Binder variants against a Paenibacillus mandelate racemase domain

The target was the N-terminal domain of a mandelate racemase / muconate lactonizing enzyme from Paenibacillus.

Target sequence: MIELSDPLPVLDNQKVLNSKICSMEIYQFDCRFAEKRIRDFSNCHCGLFRISSNGISGWGEYRVKDEHFDFIRWASVFMHIKGLSISDAVHFVQNHKEPWGTIRTELASSALQDLITHLQNPNINVPQNINIPMERSFLFDQSQSYFSF

Starting minibinder sequence: GLLDFLERHDLTPDEFARLILHRRRAARQGRAFPVFFADARPPDDEEYRRFEAGLDELVRIEGLSDEEERAAIRELIARQLGFILEERARRRRQ

A model of the two together, with the target as the first chain:
């Protein structure tokens, strides 16, 4: 006998936090695309970071003003969290704030939190703070650089 | 191989074709478009060489629009994946 009130299988926080990070990618865009009111783009760099686990993705958005920005070197720190559980990745990021700096720390934390939210409840339509269309084909078309882990 | 690569980076054939097209478009315009994969494999992989040979053949086709070129690249990827899946199925029957 199937009861209509039986709870649907929902991952508890422990199961979500034990999920492994399967892949990550980071896009670098022209800041004019992401920030239409900015006129000086020579030192402005922005983009998106995606972390995935179990076919589910979490996203974060970043913006950096730096005349000597080396995107690949800057983004390479994120390799340290590939293959970690979400729990271990959160702790790793928290314990490496100084070498990562504020922008990368906040970016990874945002993407991990977004991932956790989607893993806990796939039907939540959380308002996105990201102003760029999220279709991957569009993101590739707009990218100045791309890094996949 | 190619299937494992696409799975590791969570790419569909269409998405990968779009990325390849974007790189080719940038190269034709004299622009750099750096693309990095953290675990890229050496080019001596037999599957990779077959895929590269297909891309080289595609270069000889003139007059393609961007959409036609993307579709051709997607078909090449899909054909390569089909060979891999057929090979796996044949081995399991043994």
């Amino acid at each position: 006998m199937i009861e209509l009130s039986d709870p649907l299988p929902v991952l508890d926080n422990q199961k979500v936090l034990n999920s492994k990070i399967c892949s990550m990618e980071i896009y670098q865009f022209d800041c004019r695309f992401a920030e239409k009111r900015i006129r000086d783009f020579s030192n402005c760099h922005c983009g998106l970071f995606r972390i995935s686990s179990n076919g589910i993705s979490g996203w974060g958005e970043y913006r950096v003003k730096d005349e000597h920005f080396d995107f690949i070197r800057w983004a390479s720190v994120f390799m340290h969290i590939k293959g970690l559980s979400i729990s271990d990745a959160v702790h790793f990021v928290q314990n490496h704030k100084e070498p990562w700096g504020t922008i990368r720390t906040e970016l990874a934390s945002s993407a991990l939190q977004d991932l956790i939210t989607h893993l806990q409840n796939p039907n939540i339509n959380v308002p996105q703070n990201i102003n760029i269309p999220m279709e991957r084909s569009f993101l590739f078309d707009q990218s100045q650089s791309y890094f996949s882990f | 191989g190619l299937l494992d690569f696409l799975e590791r980076h969570d790419l569909t054939p269409d998405e990968f074709a779009r990325l390849i097209l974007h790189r080719r478009r940038a190269a034709r315009q004299g622009r750099a478009f750096p693309v990095f994969f953290a675990d890229a494999r050496p080019p001596d992989d037999e599957e990779y060489r077959r895929f590269e040979a297909g891309l080289d053949e595609l270069v000889r086709i003139e007059g393609l629009s961007d959409e036609e070129e993307r579709a051709a690249i997607r078909e090449l990827i899909a054909r390569q994946l089909g060979f891999i899946l057929e090979e796996r199925a044949r081995r399991r029957r043994q």

Every structure and outcome here came from computational prediction, and no affinity was measured.

1. The first change, E86→A, fell in the binder's fourth helix, where the glutamate had no lasting contact with the target. The variant ranked about level with the starting design, which remained the parent, meaning the best design so far. Alanine made no lasting contact either, so this side chain probably mattered little to the interface.

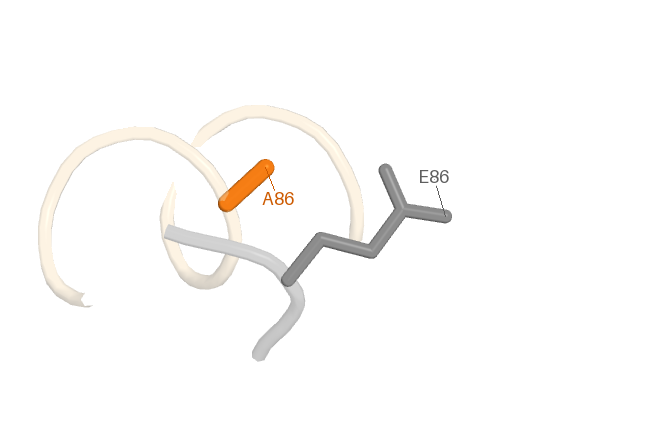
E86→A, with the old side chain in gray and the new in orange; target residues, blue in other close-ups, are too distant to appear. In every panel, a dashed line is a polar contact in that particular model; the text follows the consensus of the predictions, so the two can differ.

2. V35→R replaced a valine in the binder's strand that only grazed target Y146. This variant was predicted to bind worse and was set aside. It could not be placed reliably on the target. Valine favors strand geometry, so a long, charged replacement may have disturbed the backbone pairing between its neighbors and the target.

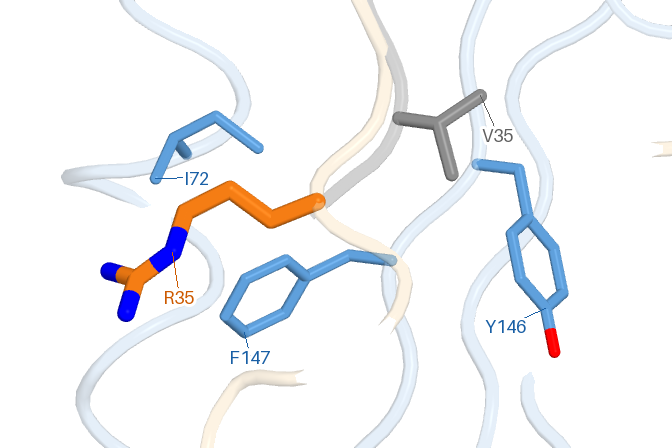
V35→R, shown with target I72, Y146 and F147.

3. R8→Y and E15→R came together. Binder R8, in the first helix, had brushed target C22, S23, K82 and F149, while E15, in the second, had lain against target R136 in a salt bridge. The ranking hardly moved, and the parent stayed. Y8 rested on target K82 and F149, with a backbone hydrogen bond to K82, but R15 put a positive charge beside target R136. Binder H9 gained contact with target F149, and binder L11 lost contact with R136. Gains and losses may have cancelled, or the salt bridge may have been dispensable.

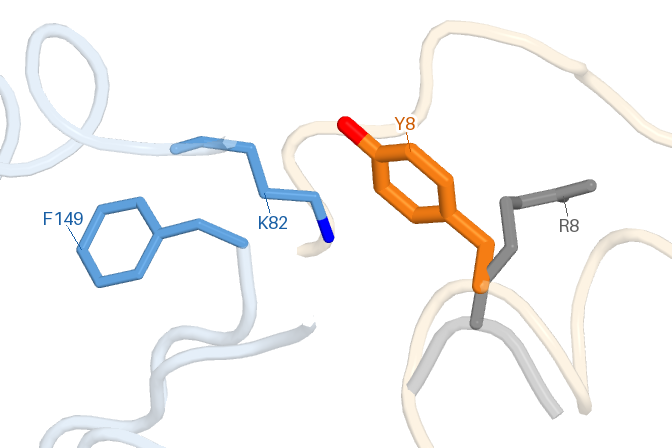
R8→Y, shown with target K82 and F149.

4. E15→I removed the same salt bridge to target R136, while A32→L altered a binder loop residue that lightly touched target Q144. The pair ranked far lower and was dropped. No dependable binding geometry emerged. Isoleucine, nonpolar and branched near the backbone, may have suited a helix position beside arginine poorly, but the effects of the two changes could not be separated.

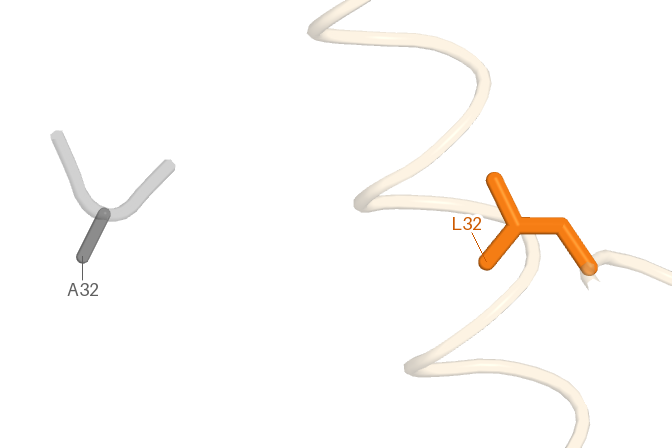
A32→L, overlaid on the parent's pose, with no target residue near enough to draw.

5. E15→P changed only the glutamate that paired with target R136. Predicted binding was far worse, so the parent was kept. The variant's position on the target was uncertain. Proline lacks the backbone NH used in helical hydrogen bonds, so besides removing the charge it may have distorted the second helix, which also carried the interface residues R18, L19 and H22.

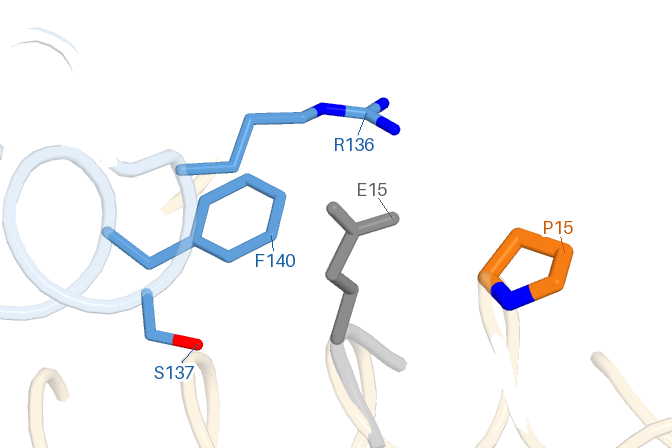
E15→P, overlaid on the parent's pose, with target R136, S137 and F140.

6. F36→Y added a hydroxyl to a binder strand residue that sat against target I72 and F147 and formed backbone hydrogen bonds with target Y146 and S148. It ranked about the same and was not adopted. Tyrosine preserved all these interactions, though binder H9 lost its backbone hydrogen bond to target R136. The hydrophobic patch apparently accepted either ring.

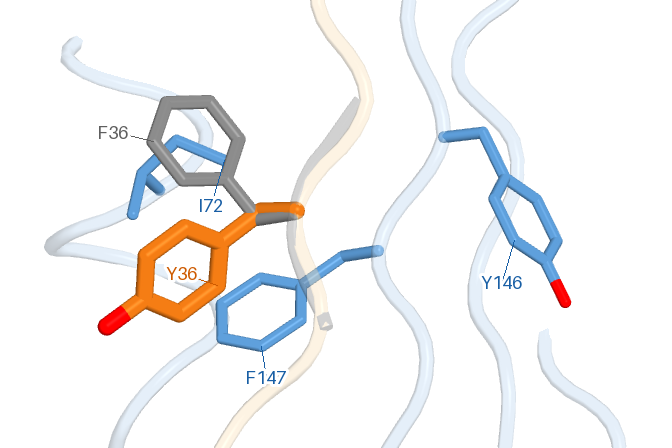
F36→Y, shown with target I72, Y146 and F147.

7. This trial combined L19→M with F36→S. Binder L19, in the second helix, had nestled against target F140 and Y146, and F36 had covered target I72 and F147. The combination ranked far below the parent and was discarded. No reliable complex was predicted. Small, polar serine plausibly left the hydrophobic patch uncovered, although methionine may have contributed too.

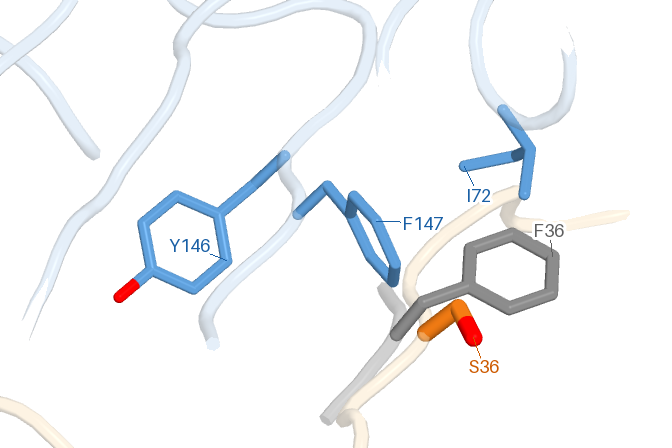
F36→S, shown with target I72, Y146 and F147.

8. In the loop after the binder's first helix, D10→L replaced an aspartate that formed a salt bridge with target R50 and a backbone hydrogen bond with target R136. The variant was predicted to bind worse, and aspartate stayed. Its new contacts could not be assigned with confidence. Leucine cannot pair with arginine's charge, making the lost salt bridge a likely cause.

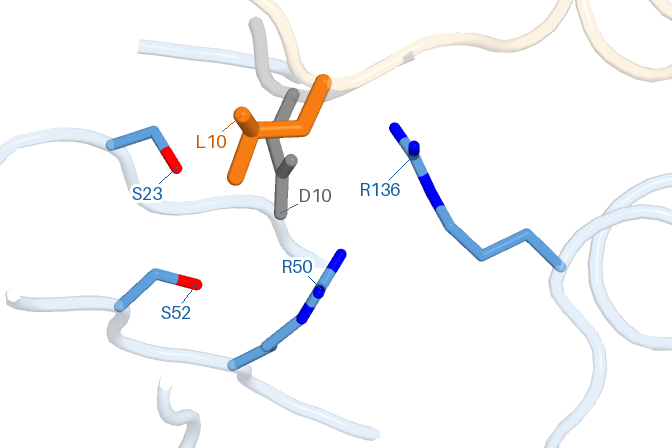
D10→L, shown with target S23, R50, S52 and R136.

9. L19→F put a ring in place of the binder leucine that touched target F140 and Y146. Predicted binding was essentially unchanged, and the parent was retained. Phenylalanine reached the same aromatic residues, while target R136 lost its backbone hydrogen bond with binder H9 and its packing with binder L11. The site seemed to have room for a larger hydrophobic group without rewarding it.

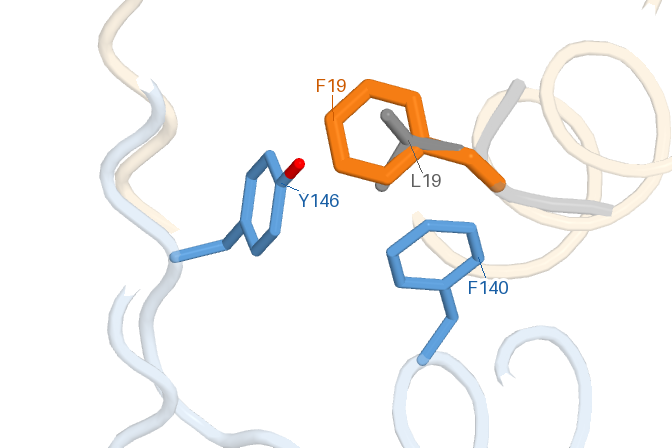
L19→F, shown with target F140 and Y146.

10. L11→P was paired with R18→F. Binder loop residue L11 had leaned on target R136 and F140, and R18, in the second helix, had lain along target S137 and D141, forming a salt bridge with the latter. The variant ranked far lower and went no further. It had no trustworthy placement on the target. Proline may have reshaped the loop, and phenylalanine could not complement the target's aspartate; either or both could have been responsible.

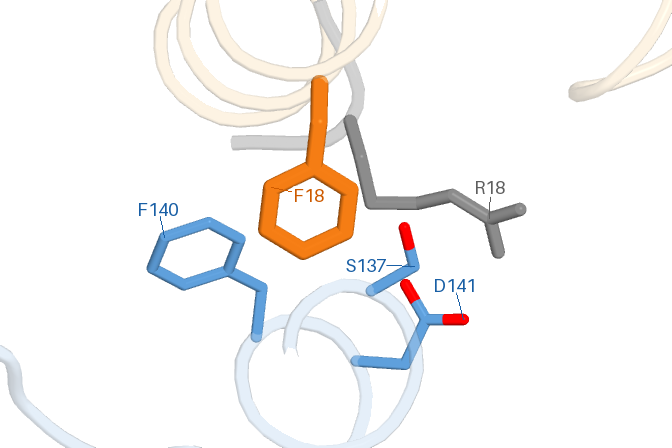
R18→F, overlaid on the parent's pose, with target S137, F140 and D141.

11. H9→W and D10→W altered adjacent residues where the binder's first helix ended. H9 had touched and hydrogen-bonded to target S148, D10 had paired with target R50, and both had made backbone hydrogen bonds to target R136. This design was predicted to bind worse, and neither change was kept. Its bound arrangement was uncertain. Bulky rings may have crowded this polar region, though losing the aspartate, as in trial 8, might have been enough.

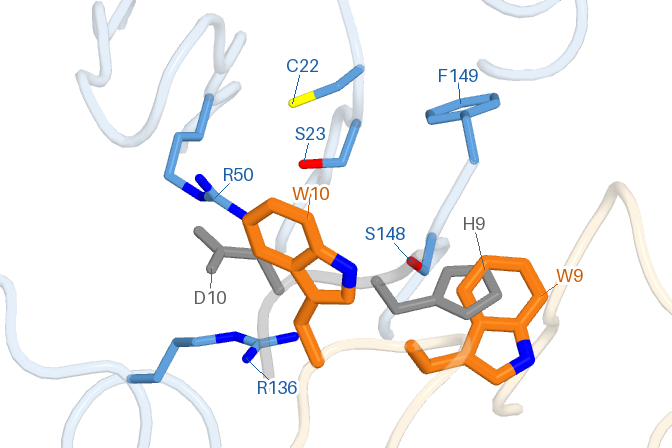
H9→W and D10→W, shown with target C22, S23, R50, R136, S148 and F149.

12. Early in the binder's second helix, D14→Y replaced an aspartate that only skimmed target S137. The variant ranked higher and became the parent. Tyrosine touched that serine just as faintly, so the contacts did not explain the gain.

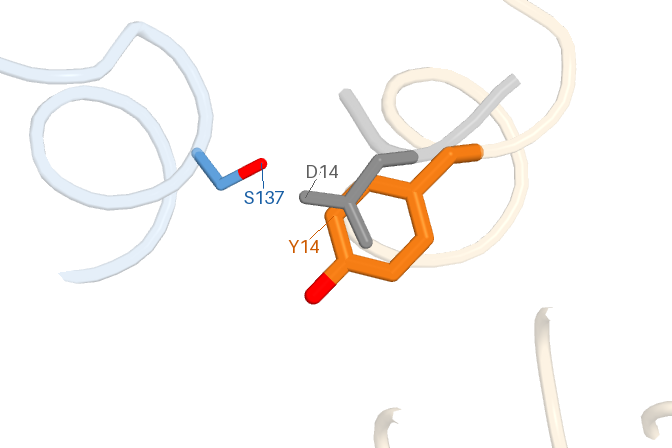
D14→Y, shown with target S137.

13. L19→V shortened the binder side chain that lay against target F140 and Y146. It ranked lower than the new parent, so leucine remained. Valine still met target F140 but no longer reached Y146. Since leucine and phenylalanine both spanned these rings and had ranked alike, the position probably needed enough length to touch both.

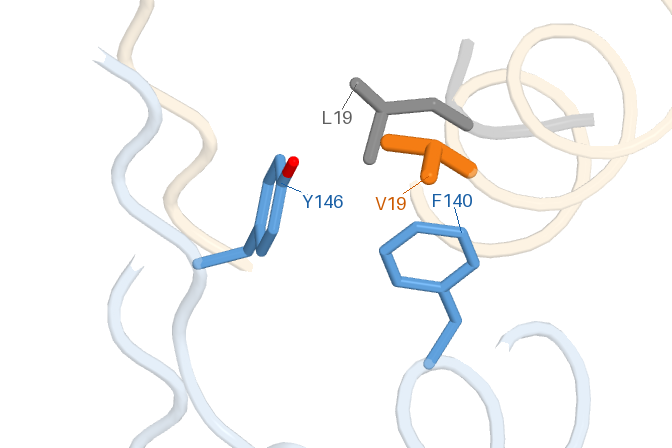
L19→V, shown with target F140 and Y146.

14. R8→H was tried with F83→P. Binder R8 had made only glancing contact with target C22, S23, K82 and F149, and F83, in the fourth helix, had no persistent target contact. Predicted binding was better, and both changes passed into the parent. H8 hydrogen-bonded to target K82, binder P34 gained a backbone hydrogen bond to target S145, and P83 stayed out of the interface. The new bonds may have helped, but proline could also have altered the binder's fold, so neither change could be credited alone.

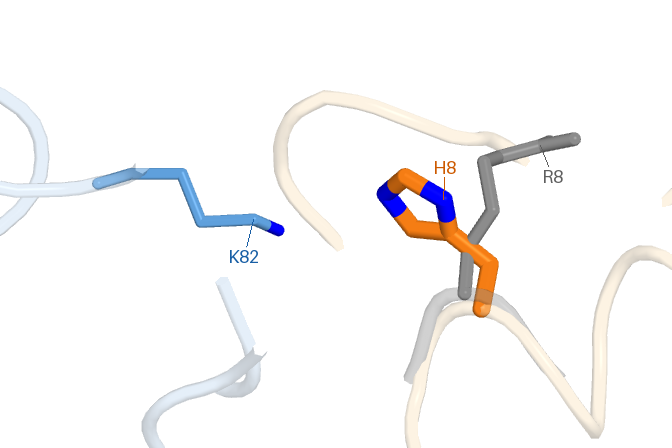
R8→H, shown with target K82.

15. Y14→F removed the hydroxyl from the binder tyrosine that grazed target S137. The result was a near tie, and the parent kept tyrosine. F14 had no stable target contact. Binder R70 gained a salt bridge with target E135, while the backbone hydrogen bonds from binder H9 to target R136 and binder P34 to target S145 disappeared. The hydroxyl therefore seemed unnecessary for the gain in trial 12.

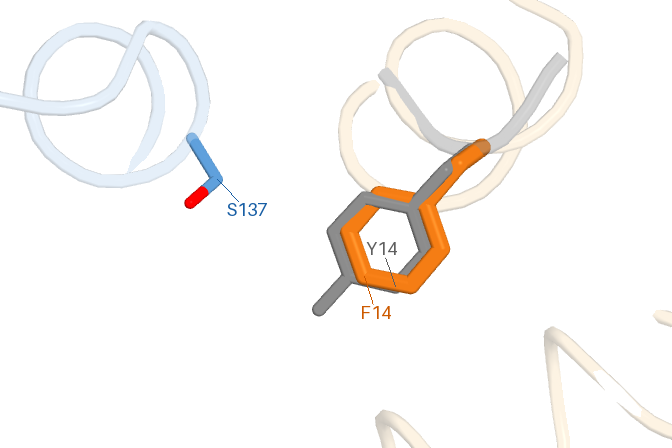
Y14→F, shown with target S137.

16. R24→I and A26→L changed positions in the binder's second helix that had no consistent contact with the target. The pair ranked higher, and both were kept. I24 still made no such contact, and L26 just brushed target S143. Binder F33 gained packing against target Y146, while the same backbone hydrogen bonds were lost as in trial 15. The added hydrophobic groups may have helped position the loop carrying F33, but the contacts offered little explanation, and neither change was tested alone.

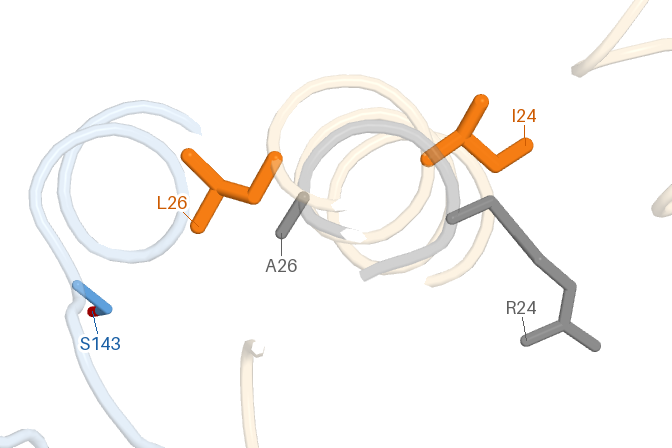
A26→L and R24→I, shown with target S143.

The best design overall came from trial 16 and carried R8→H, D14→Y, R24→I, A26→L and F83→P. It ranked far higher than the start, and its interface was predicted with confidence.

Final sequence: GLLDFLEHHDLTPYEFARLILHRIRLARQGRAFPVFFADARPPDDEEYRRFEAGLDELVRIEGLSDEEERAAIRELIARQLGPILEERARRRRQ

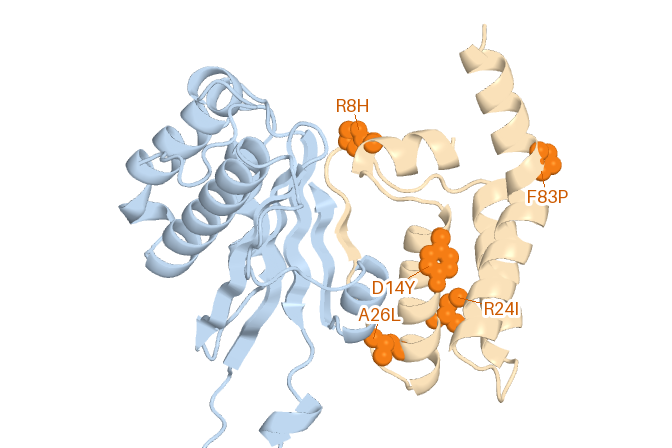
The whole final complex, with the target in pale blue, the binder in pale orange and side chains that differ from the start as orange spheres.

The predictions favored a binder that paired with the target's strand, through backbone hydrogen bonds from binder P34, F36 and A38 to target Y146 and S148. Aromatic side chains surrounded this pairing. Binder position 36 took phenylalanine or tyrosine against target I72 and F147, while binder F33 and F37, never varied, lay along the target strand. Valine was preferred to arginine at binder position 35.

In the binder's second helix, the predictions favored leucine or phenylalanine at position 19, long enough to reach target F140 and Y146. Binder L11 and H22 also met F140, and H22 hydrogen-bonded to the target backbone. Complementary charges bordered this patch: binder D10 with target R50, binder E15 with target R136, and binder R18 with target D141. The case for D10 was the most direct, since R18 was never changed alone and reversing the charge at 15 was tolerated alongside R8→Y. At the binder's periphery, higher-ranked designs had an aromatic residue at 14 and, as pairs, H8 with P83 and I24 with L26.

The predictions disfavored proline at binder position 15, leucine at 10 and a side chain as short as valine at 19. They also argued against I15 with L32, M19 with S36, P11 with F18, and tryptophans at 9 and 10, though only as combinations.